# Shaping a minibinder against 3-hydroxyanthranilate 3,4-dioxygenase

The surface this binder covers on 3-hydroxyanthranilate 3,4-dioxygenase from Cupriavidus pinatubonensis has two main parts: a set of strands and loops that mixes polar and nonpolar side chains, and a neighboring helical stretch rich in small hydrophobic residues. The 94-residue minibinder meets the strands mainly with a long loop, and the helical stretch with its first and second helices.

Target sequence: MFDLKYGRPLNFKRWLDDHADKLKPPVGNQQIWQDSDMMVTVVGGPNERSDFHDDPIEELFYQFKGNAYLLLWEDGRYERVDLREGDMLLLPPHTLHSPQRPEADSRCLVVERKRPQGQNDAFQWSCASCGTIVQRHEVTLQSIVADLPPLYEKFYASSEDARRCPGCGEIHPGRDFQAWHRTLARHSS

Starting binder sequence: SRKEEIKELYKEAKELAFIFAKEEGIEQFSSDFSYSLEGDSPVALLAQFVRAAFVADETGDEEALEEAKEILEEILEKFPDYPGIDKVEELLAQ

All structures and outcomes here come from computational predictions of the interface, and none is measured. Each variant makes one substitution in the running best and is compared with it.

## The start of the long loop

The first variant changes binder Glu27 to Asn. The glutamate sits early in the loop and rests against target Gln31. Due to this substitution, the predicted interaction is reinforced, and Asn27 is carried forward.

Asn27 still touches Gln31, but also reaches target Met39, hydrogen bonds to Thr41 and makes a backbone hydrogen bond to Asn29. A short, neutral amide probably fits these strands better than a longer, charged side chain.

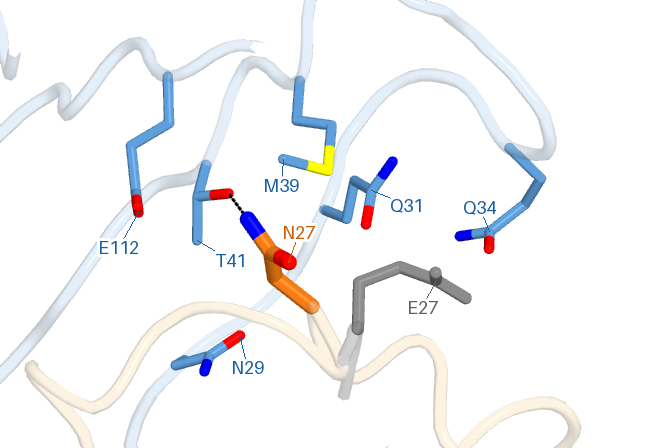
Binder Glu27 (gray) to Asn (orange), with target residues including Asn29, Gln31, Met39 and Thr41 in blue. Each close-up shows one of several predicted models, with close polar atoms joined by dashes; the text counts only contacts that most of the models share.

Next door, binder Ile26 lies against target Val27 and Ile144. If Ile26 is changed to Asn, affinity is expected to decrease, though with some doubt, and the isoleucine stays.

The asparagine only grazes those residues, the binder shifts its pose, and binder Asn27 loses its bond to target Asn29. A polar amide is probably a poor partner for this hydrophobic patch.

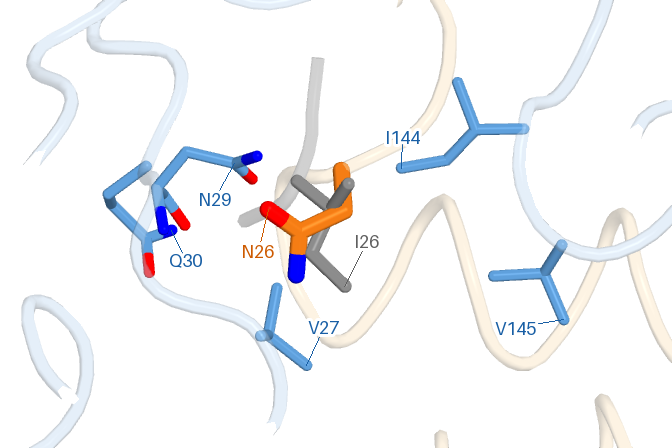
Binder Ile26 to Asn, near target Val27, Asn29, Gln30 and Ile144.

Changing binder Asn27 to Tyr replaces the side chain that touches target Gln31, Met39 and Thr41. For binding to the target, this is predicted to be harmful, so Asn27 remains.

Tyrosine keeps contact with Gln31 but turns toward target Gln34 and Asp35, hydrogen bonding to the latter. Binder Gln28 also loses its backbone bond to target Ile144. The ring seems too large for the space beside Thr41.

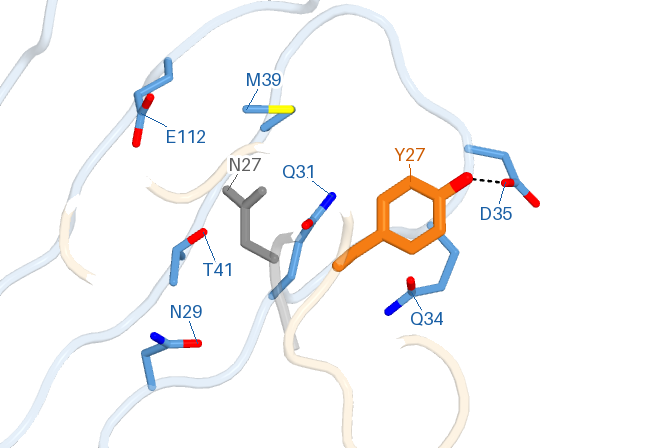
Binder Asn27 to Tyr, with target Gln31, Gln34, Asp35 and Thr41.

## Around the start of the target's helical stretch

In the second helix, binder Val43 touches target Val27 and Val145. Checked in silico, Val43 to Leu looks like an even trade and is not kept.

Leucine holds on to Val27 but not Val145, and the loop's contacts rearrange. The extra carbon apparently finds nothing useful to fill.

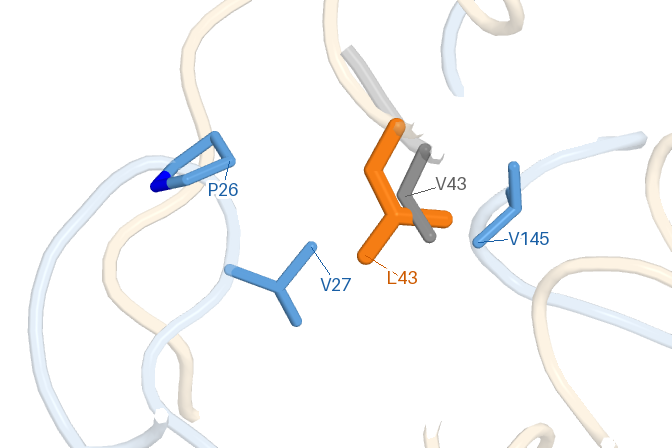
Binder Val43 to Leu, beside target Pro26, Val27 and Val145.

In the loop, binder Gln28 hydrogen bonds to target Ser143 and pairs its backbone with that of Ile144. With the substitution of Gln28 to Phe, the modelled interaction is undermined, and glutamine is retained.

The backbone pairing survives, but the Ser143 contact disappears. Phenylalanine cannot replace that hydrogen bond and finds no packing partner in return, which likely explains the loss.

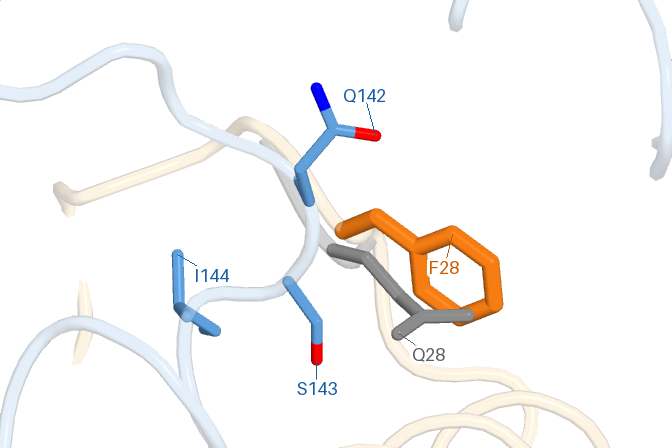
Binder Gln28 to Phe, with target Gln142, Ser143 and Ile144.

In the first helix, binder Ala21 makes only glancing contact with target Ser143 and Val145. On changing Ala21 to Glu, affinity for the target is predicted to increase, and Glu21 joins the running best.

The glutamate hydrogen bonds to Ser143 and to the backbone of target Ile144 and Val145. Backbone NH groups are exposed at the start of a helix, so the carboxylate probably caps this one. Binder Lys14 also gains a salt bridge to target Asp147, while binder Gln28 gives up its bond to Ser143.

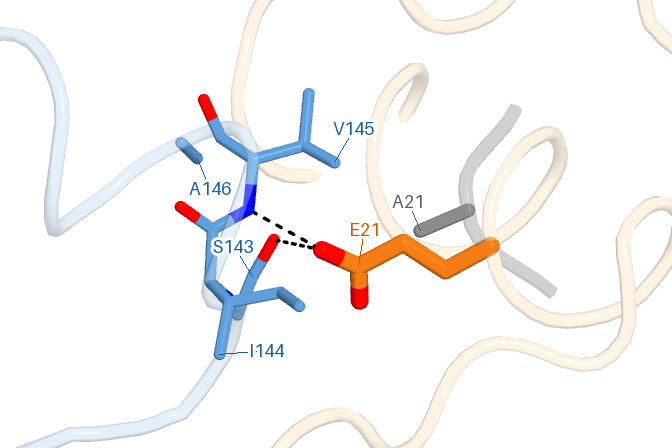
Binder Ala21 to Glu, with target Ser143, Ile144, Val145 and Ala146.

Binder Ala47, in the second helix, lies just within reach of target Val145 and Pro149. For binding, Ala47 to Tyr is computed to be detrimental, and the alanine stays.

Tyrosine contacts target Pro26, Val27 and Val145, but the salt bridge from binder Lys14 is lost, as is packing by binder Phe18 and Leu37. Making room for the ring may disturb the surrounding fit.

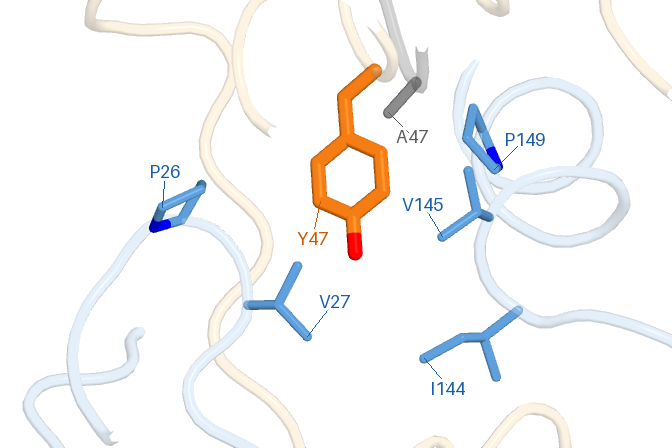
Binder Ala47 to Tyr, among target Pro26, Val27, Val145 and Pro149.

## Along the long loop

In the running best, binder Tyr35 only brushes target Asn47. Tested computationally, Tyr35 to Leu makes little difference and is not adopted.

Leucine touches target Pro149 and forms a backbone hydrogen bond with Pro26, while binder Leu37 and Ala44 lose their contacts with those same prolines. The gains and losses plausibly cancel.

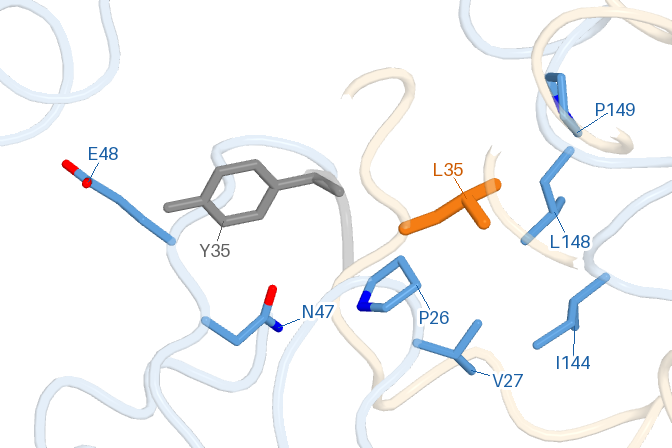
Binder Tyr35 to Leu, with target Pro26, Asn47 and Pro149.

The next variant changes binder Asn27 to Ser, again at the site formed by target Asn29, Gln31, Met39 and Thr41. As a result, the modelled interaction is probably weakened, so the running best is unchanged.

Serine preserves the bonds to Asn29 and Thr41 and adds one to Gln31, but no longer touches Met39. It may be too short to fill the site.

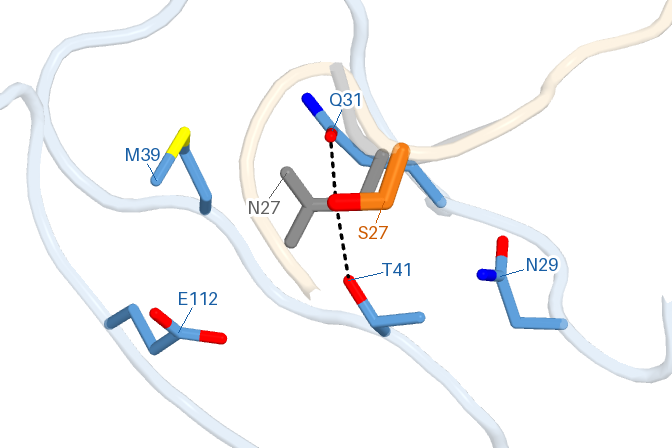
Binder Asn27 to Ser, with target Asn29, Gln31, Met39 and Thr41.

Binder Asn27 to Phe starts from the same set of contacts. With this substitution, affinity is expected to fall, and asparagine is kept.

The ring touches target Met39, Glu112 and Ile144 but leaves Gln31 and Thr41, and the whole binder shifts. Of the residues tried here, only asparagine both bonds to Thr41 and reaches Met39, which may account for its advantage.

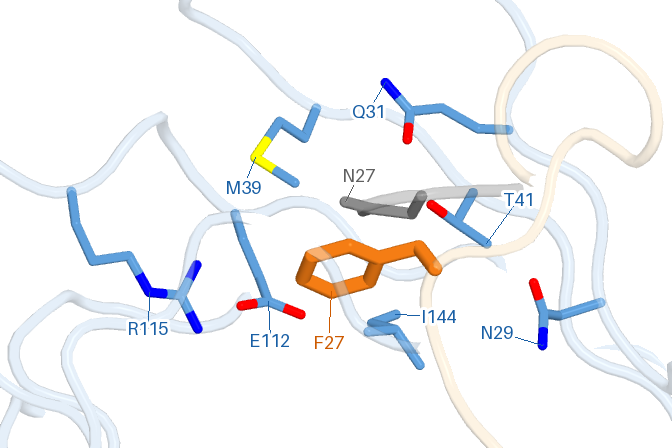
Binder Asn27 to Phe, with target Met39, Thr41, Glu112 and Ile144.

## The second helix against the helical stretch

Binder Val50 sits against target Ala146, Pro149 and Pro150. For binding to the target, Val50 to Tyr is predicted to be beneficial, and Tyr50 enters the running best.

Tyrosine touches Ala146 and Pro150 without acquiring a new partner, and binder Tyr10 and Ala17 lose contacts, so the contacts alone do not explain the gain. A larger side chain may cover this nonpolar surface more fully.

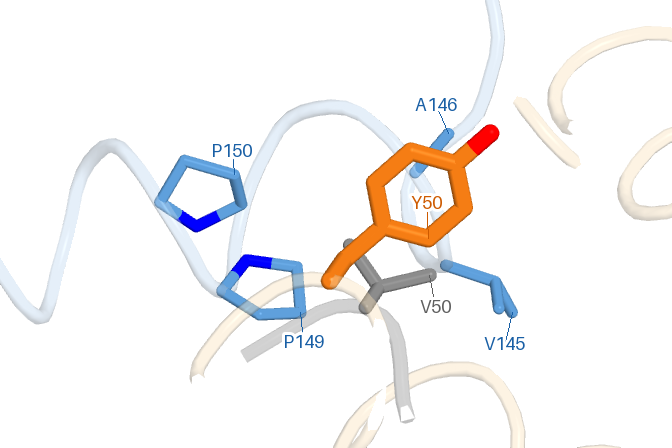
Binder Val50 to Tyr, with target Ala146, Pro149 and Pro150.

Binder Tyr50 to Ile then replaces the ring lying on target Ala146 and Pro150. In silico, the two look about equal, and tyrosine stays.

Isoleucine touches both residues as well as target Val145, and the contacts of binder Tyr10 and Ala17 return. This suggests that nonpolar bulk matters more here than an aromatic ring or a hydroxyl.

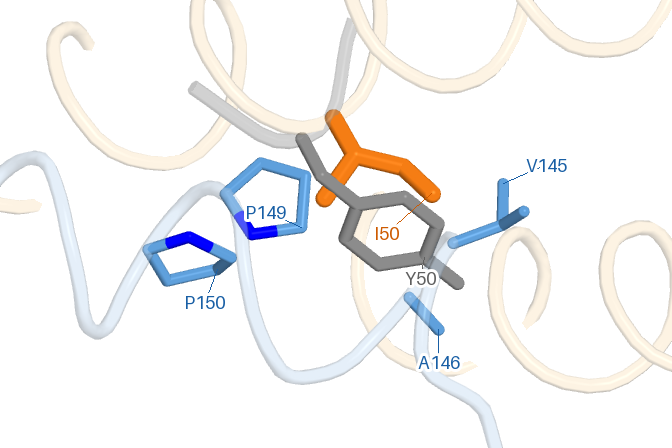
Binder Tyr50 to Ile, with target Val145, Ala146 and Pro150.

## Where the long loop meets the target's loops

Binder Ser41, just before the second helix, skims target Pro26. After the substitution of Ser41 to Gly, the predicted interaction is essentially undisturbed, and serine is retained.

Glycine makes no lasting contact with the target. This peripheral position probably contributes little with either residue.

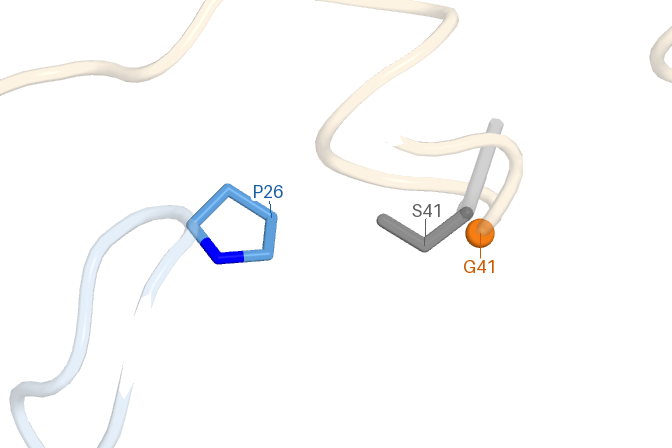
Binder Ser41 to Gly, near target Pro26.

Binder Ser34, midway along the loop, rests against target Asn47. If Ser34 is changed to Val, computed affinity decreases, so the serine stays.

Valine touches both Asn47 and target Arg49, but binder Ile26, Phe29 and Ser31 each lose a contact. A branched, nonpolar side chain may suit these polar neighbors poorly and unsettle the loop.

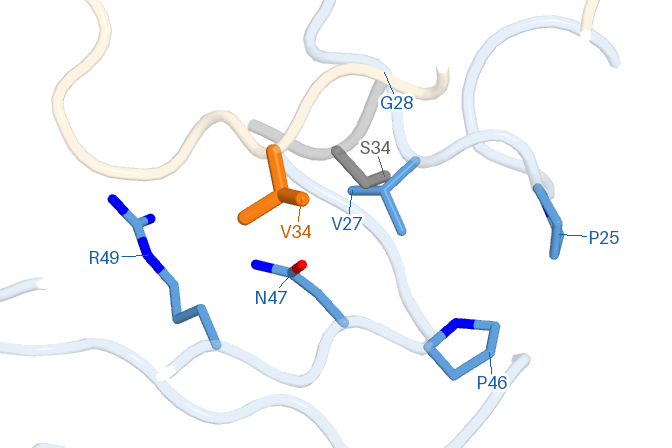
Binder Ser34 to Val, with target Pro25, Pro46, Asn47 and Arg49.

## The interface as a whole

The best design overall combines Glu27 to Asn, Ala21 to Glu and Val50 to Tyr. It is predicted to bind far better than the starting design, with moderate confidence in the modelled interface.

Final binder sequence: SRKEEIKELYKEAKELAFIFEKEEGINQFSSDFSYSLEGDSPVALLAQFYRAAFVADETGDEEALEEAKEILEEILEKFPDYPGIDKVEELLAQ

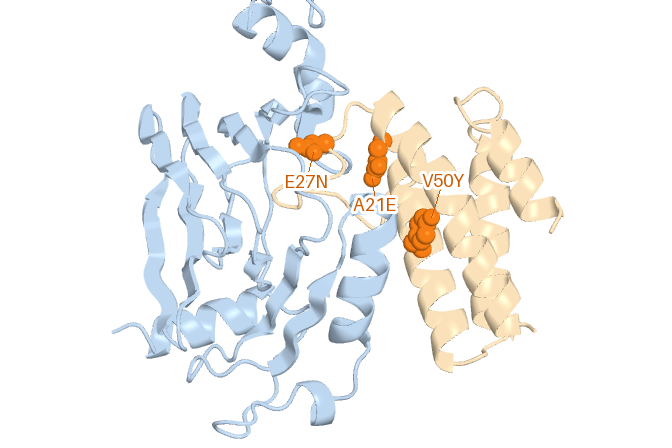
The final complex, with the target in pale blue, the binder in pale orange, and the substituted side chains Glu21, Asn27 and Tyr50 as orange spheres.

The predictions favor a binder with a carboxylate at position 21 to meet the backbone of target Ile144 and Val145, a compact amide at 27 to fit against target Met39 and Thr41, and a sizable, largely nonpolar residue at 50, either Tyr or Ile, over target Ala146 and Pro150. In the loop, they favor keeping a polar Gln28, a small Ser34 and probably a hydrophobic Ile26.

Binder positions 35, 41 and 43 tolerate the substitutions tried, without benefit. The changes to avoid are aromatic rings at 27, 28 and 47, and valine at 34, since even where these find new partners, they cost contacts elsewhere in the modelled interface.